Fitting a minibinder to the helical surface of TraM

A protein surface that mixes hydrophobic and charged side chains poses a chemical problem: a binder must cover the greasy parts without leaving nearby charges cut off from water and unpaired. The helical site considered here, on the transcriptional repressor TraM from Pseudomonadota, is such a surface. Every structure and binding outcome below was computed, and none was measured.

The target sequence was: MSGFEHYRQEIAALDHEIHKYAMICGVDLGQRHEIEACLAEHHAAWADDKARESLRGLLVLRLKVETEMLDQGMTPPPLVAAAGD

The starting minibinder, 94 residues long, was: GVKEAEKRLKKIARELRADLEETLENNPEASEDLLNHILSFYSRRVKRAYEDFVEASDSEEEKKKIEKIKDEILKLVEAIHKEFVEKAKAARAQ

Trial 1. The binder received isoleucine in place of Phe41 and lysine in place of Arg45, both in helix 2. The starting design, serving as the current lead, had no reliable pose from which to read contacts. With these substitutions present, its predicted hold loosened. The variant also lacked a reliable pose, so no contact explained the decline.

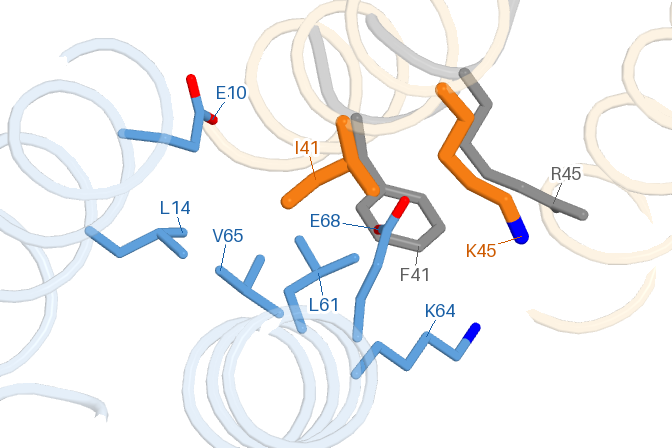
Isoleucine in place of Phe41 and lysine in place of Arg45, with old side chains gray, new ones orange, and target residues including Glu10, Leu61 and Glu68 blue. In every panel, a dashed line is a polar contact in that particular model; the discussion ignores those that don't recur across predictions.

Trial 2. Histidine went in place of Ser40 in helix 2 and glutamate in place of Lys65 in helix 3, neither having known contacts. With this pair, the binder was expected to bind more tightly, and it became the current lead. His40 rested against target Glu10, while Glu65 made no lasting target contact. Either substitution could have been responsible.

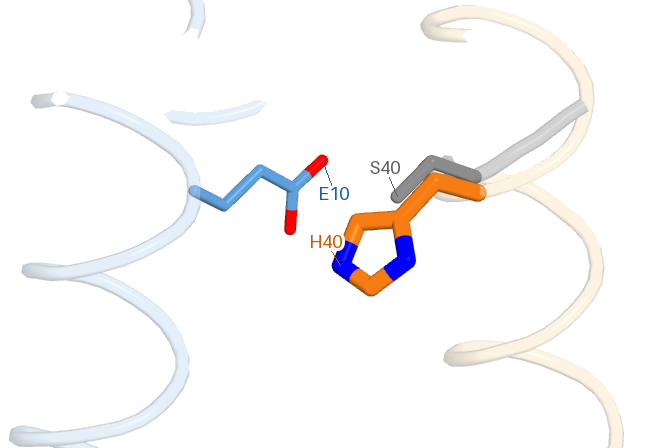
Histidine in place of Ser40, beside target Glu10.

Trial 3. Valine went in place of Asn26, a helix 1 residue that grazed target His42, Glu53 and Arg56, and isoleucine in place of Phe41, which lay against target Leu61, Lys64 and Val65. The predicted effect on binding was strongly negative. No dependable pose remained, perhaps because isoleucine could not cover the patch as a broad ring did.

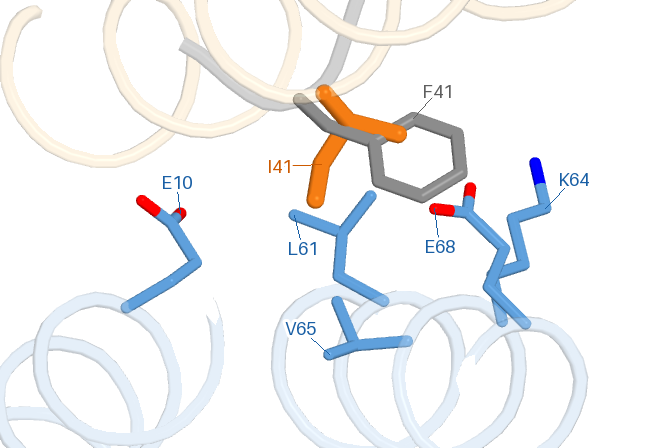
Isoleucine in place of Phe41, near target Leu61, Lys64 and Val65.

Trial 4. Glutamate went in place of Asn26, with its glancing contacts, and serine in place of His40, which rested on target Glu10. The variant showed far better predicted binding and became the current lead. In a shifted pose, Glu26 formed a salt bridge with target Arg56 and a backbone hydrogen bond to target His43, while Ser40 made no lasting contact. Binder Asn27 gained contacts with target His43 and Glu53, and binder Asp33 left the like-charged target Glu17. Better charge pairing probably contributed, though neither substitution was tested alone.

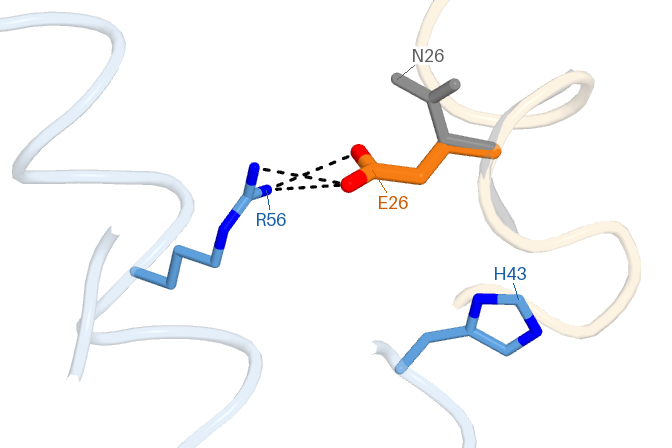
Glutamate in place of Asn26, with the binders superposed beside target His43 and Arg56.

Trial 5. Aspartate went in place of Asn27, a loop residue that leaned on target His43 and hydrogen-bonded to target Glu53, and lysine in place of Asn36, which had no steady target partner. Given both, the modelled hold loosened. Asp27 hydrogen-bonded to His43 but brought a negative charge close to Glu53, a likely source of repulsion.

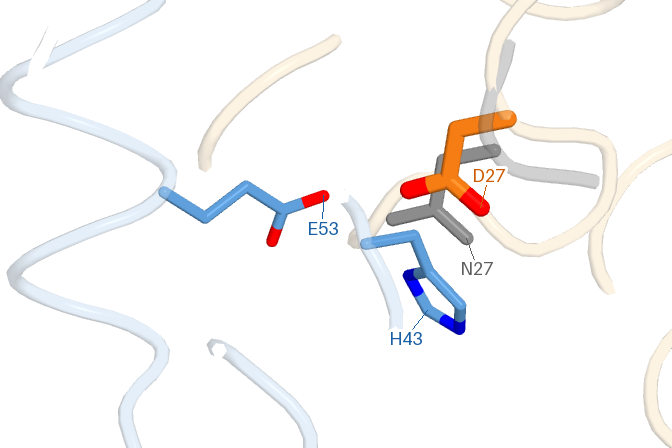
Aspartate in place of Asn27, beside target His43 and Glu53.

Trial 6. Leucine went in place of Glu26, the partner of target His43 and Arg56, and glutamate in place of Phe41, which covered target Glu10, Leu14, Leu61 and Val65. With these, the binder was expected to bind less tightly. It adopted a different pose, with Leu26 on target Ala13 and His16, and Glu41 by target Tyr21 and Ser54. Plausibly, neither new side chain suited its predecessor's surroundings.

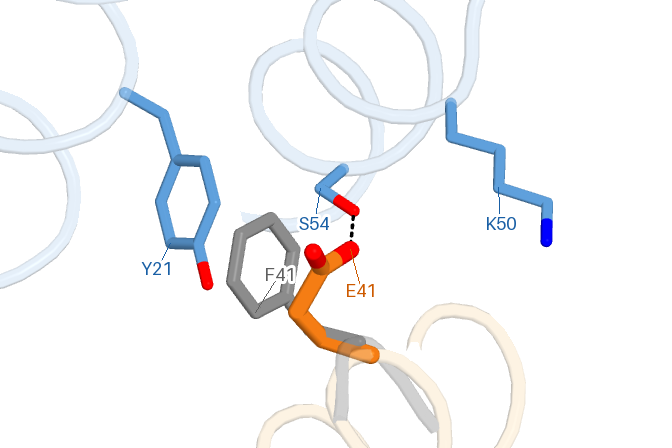
Glutamate in place of Phe41, with the binders superposed near target Tyr21, Lys50 and Ser54.

Trial 7. Aspartate in place of Asn27, which touched target His43 and Glu53, accompanied lysine in place of Arg45, which formed salt bridges with target Glu10 and Glu68. The computed effect on binding was strongly negative, and the pose became uncertain. Beyond the likely repulsion at position 27, lysine may have been unable to span both carboxylates as arginine's forked tip did.

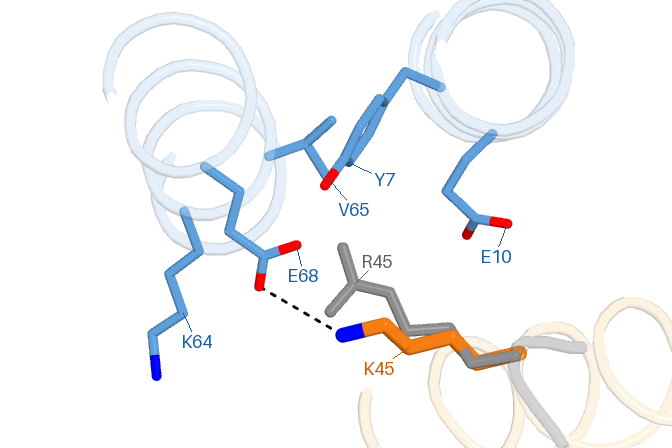
Lysine in place of Arg45, near target Glu10 and Glu68.

Trial 8. Serine went in place of Asp33, which brushed target Ser54 from helix 2, and arginine in place of Phe41, on the target's hydrophobic patch. The variant showed much poorer predicted binding and could not be placed reliably. Burying a charge among leucines and valine was probably costly.

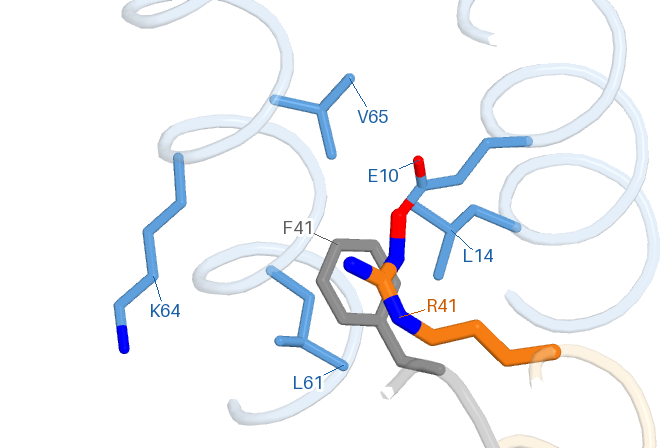
Arginine in place of Phe41, near target Leu14, Leu61 and Val65.

Trial 9. Glutamine went in place of Glu26, paired with target Arg56, and tyrosine in place of Leu34, a helix 2 residue lying on target Glu53 and Gly57. With both present, the predicted hold loosened greatly. Gln26 only skimmed target His43 and Arg56, and Tyr34 kept just the Gly57 contact. The lost salt bridge and the bulkier ring may both have mattered.

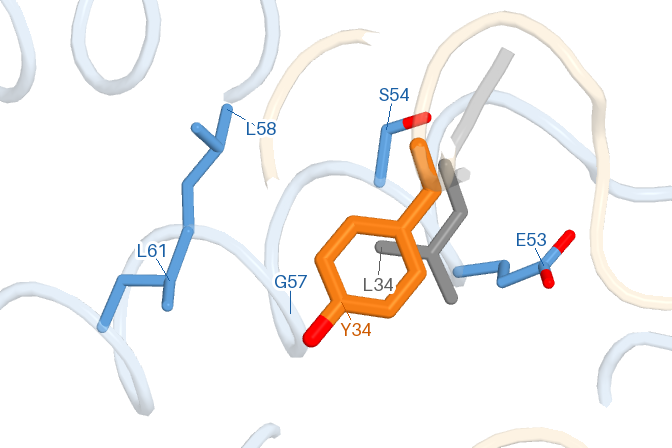
Tyrosine in place of Leu34, near target Glu53, Gly57 and Leu58.

Trial 10. Lysine went in place of Leu34, over target Glu53 and Gly57, and tyrosine in place of Asp52, which hydrogen-bonded to target His6 from helix 2. With these, the binder was expected to bind far less tightly. No trustworthy pose emerged, possibly because nonpolar packing and a hydrogen bond were disturbed together.

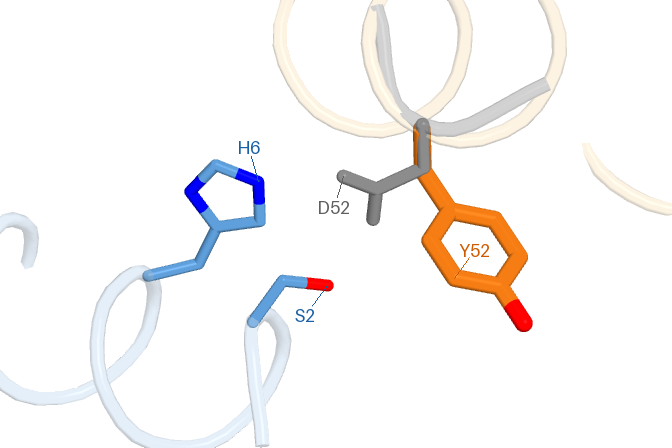
Tyrosine in place of Asp52, with the binders superposed near target Ser2 and His6.

Trial 11. Proline went in place of Ala30, a loop residue grazing target Glu53, and tyrosine in place of Arg48, which met target His6 and hydrogen-bonded to target Gln9 from helix 2. The predicted effect on binding was about neutral, and the current lead stayed. Tyr48 lay against target His6, Gln9 and Glu10 with a backbone hydrogen bond to His6, apparently a fair exchange.

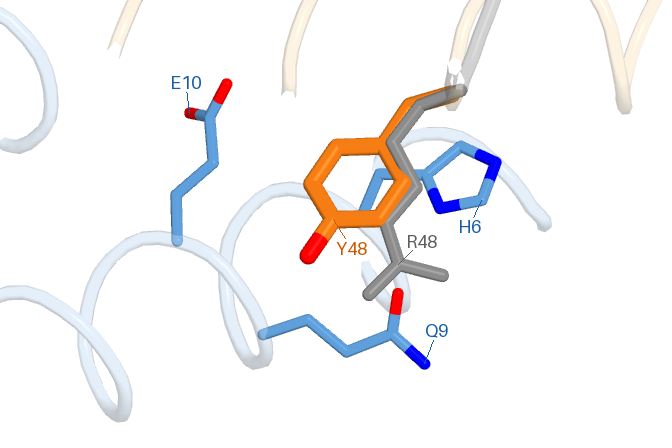
Tyrosine in place of Arg48, beside target His6, Gln9 and Glu10.

Trial 12. Leucine went in place of Asn27, the partner of target His43 and Glu53, and aspartate in place of Tyr42, which just reached target Lys64 from helix 2. The variant showed far poorer computed binding, with no settled pose. Leucine could not supply asparagine's hydrogen bond, and aspartate may have destabilized the helix.

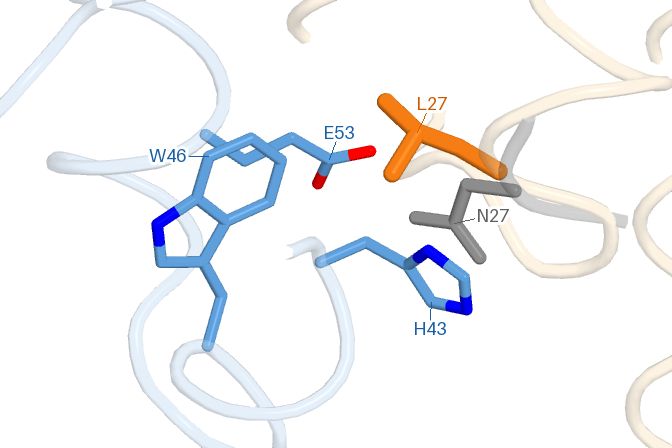
Leucine in place of Asn27, with the binders superposed near target His43, Trp46 and Glu53.

Trial 13. Leucine went in place of Ala30, at the edge of target Glu53, and alanine in place of Arg45, between target Glu10 and Glu68. Once both were present, the modelled hold loosened sharply and the pose was undefined. Alanine's inability to form either salt bridge was a likely cause.

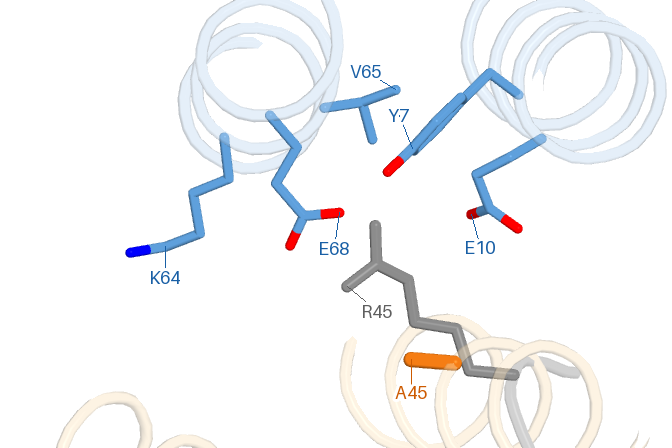
Alanine in place of Arg45, near target Tyr7, Glu10 and Glu68.

Trial 14. Tyrosine in place of Leu34, on target Glu53 and Gly57, came with asparagine in place of Arg48, which engaged target His6 and Gln9. With this pair, the binder was expected to bind less tightly. Tyr34 touched only Gly57, and Asn48 only His6, probably being too short to reach Gln9.

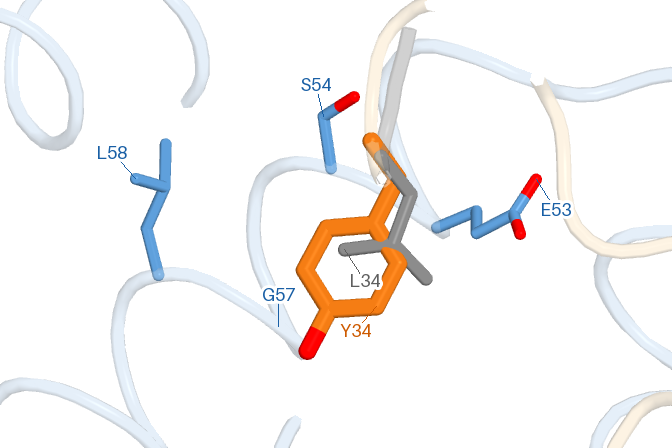
Tyrosine in place of Leu34, near target Glu53, Ser54 and Gly57.

Trial 15. Aspartate went in place of Asn27, which met target His43 and Glu53, and glutamate in place of Leu76, a helix 3 residue without lasting target contact. The predicted effect on binding was strongly negative. Asp27 again faced the like-charged Glu53, and binder Arg48 lost its bond to target Gln9. Glu76 stayed off the target but may have disturbed the binder's own packing.

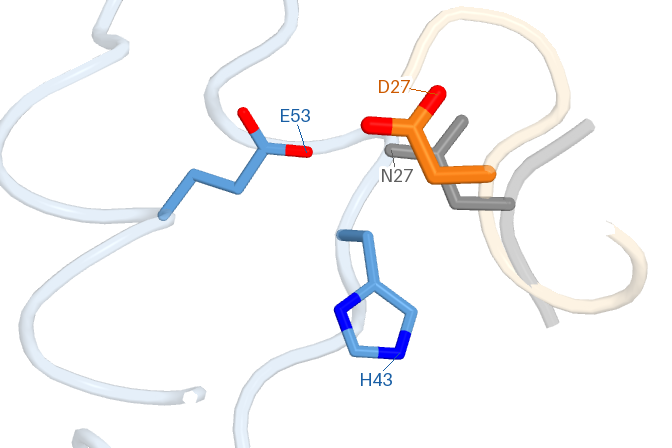
Aspartate in place of Asn27, with target His43 and Glu53.

Trial 16. Tyrosine went in place of both Leu34, on target Glu53 and Gly57, and Arg48, by target His6 and Gln9. The variant showed poorer predicted binding. Contacts did not explain this, since both rings kept those neighbors and binder Asp33 gained hydrogen bonds to target Tyr21 and Ser54. Because Tyr48 had been tolerated in trial 11, Tyr34 was the likelier burden.

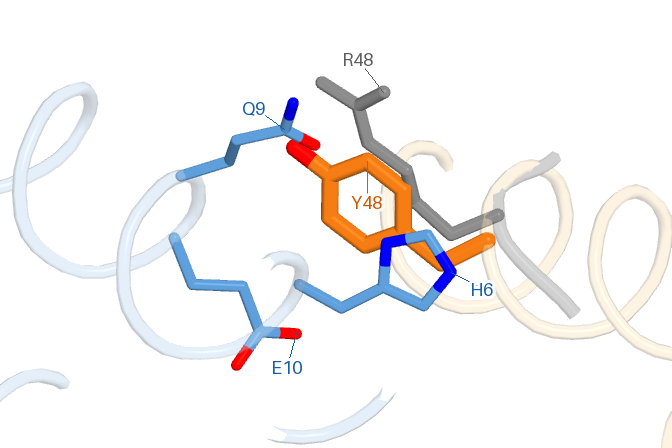
Tyrosine in place of Arg48, with target His6, Gln9 and Glu10.

Trial 17. Lysine went in place of Glu25 in helix 1 and valine in place of Ala88 in helix 3, neither of which steadily touched the target. With both present, the predicted hold was about the same, and the current lead was kept. The new residues also stayed off the target, which probably explained the indifference.

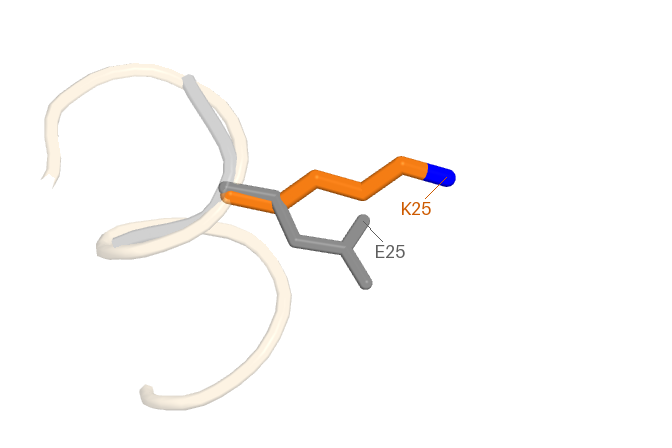
Lysine in place of Glu25, with no target residue near enough to draw.

Trial 18. Lysine went in place of Ser31, a loop residue that touched target Lys50 and hydrogen-bonded to target Glu53, and serine in place of Asp52, bonded to target His6. With these, the binder was expected to bind less tightly. Lys31 kept a backbone bond to Glu53 and reached the backbone of target Ala47, but lost the side-chain bond to Glu53, while Ser52 scarcely met His6. The losses seemingly outweighed the gain.

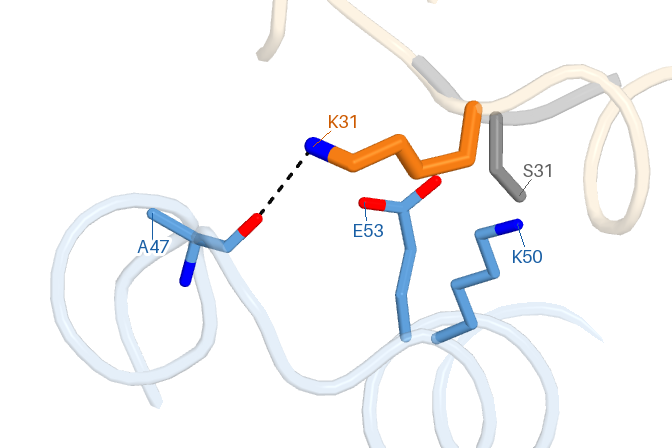
Lysine in place of Ser31, near target Ala47, Lys50 and Glu53.

Trial 19. Tyrosine went in place of Ala30, which brushed target Glu53, and tryptophan in place of Arg45, which bridged target Glu10 and Glu68. The computed effect on binding was strongly negative, leaving no credible pose. Aromatic bulk was presumably no substitute for arginine's charge.

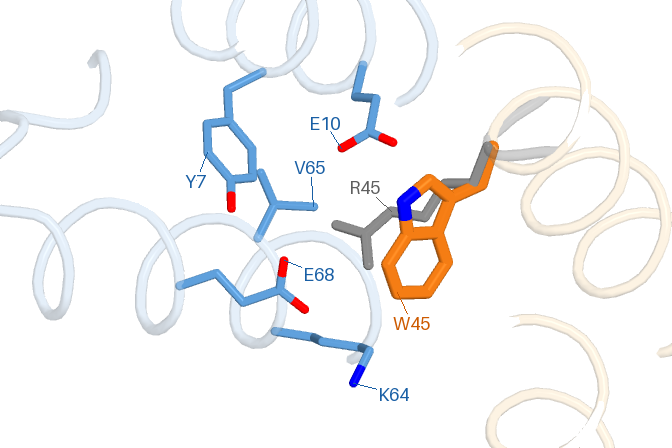
Tryptophan in place of Arg45, with the binders superposed near target Glu10 and Glu68.

The best design overall came from trial 4: GVKEAEKRLKKIARELRADLEETLEENPEASEDLLNHILSFYSRRVKRAYEDFVEASDSEEEKKEIEKIKDEILKLVEAIHKEFVEKAKAARAQ

It differed from the start by glutamate in place of both Asn26 and Lys65, position 40 having returned to serine. It was predicted to bind far better than the start, through a confidently modelled interface.

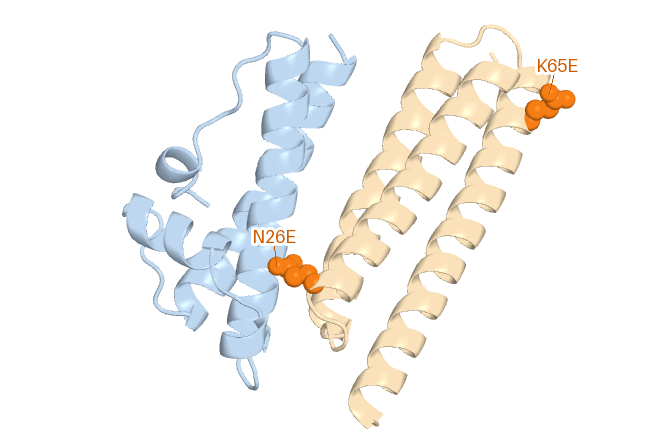
The whole final complex, with the target pale blue, the binder pale orange, and Glu26 and Glu65 of the binder as orange spheres.

Along binder helix 2, the predictions favored an aromatic Phe41 over target Leu14, Leu61 and Val65, an aliphatic Leu34 against target Gly57, and Arg45 bridging target Glu10 and Glu68. Binder His37, never varied, lay against target Glu17, Tyr21 and Leu58 and hydrogen-bonded to Tyr21. Farther along, Asp52 bonded to target His6, and position 48 appeared to accept arginine or tyrosine. In helix 1 and the following loop, the predictions favored an acidic Glu26 opposite target Arg56, with small, neutral hydrogen-bond donors, Asn27 and Ser31, facing target Glu53.

They disfavored variants with an acid at binder position 27, tyrosine or lysine at 34, isoleucine or a charge at 41, or any tested replacement of Arg45. Because substitutions came in pairs, these preferences remained inferences, best supported where the same position fared alike in different combinations.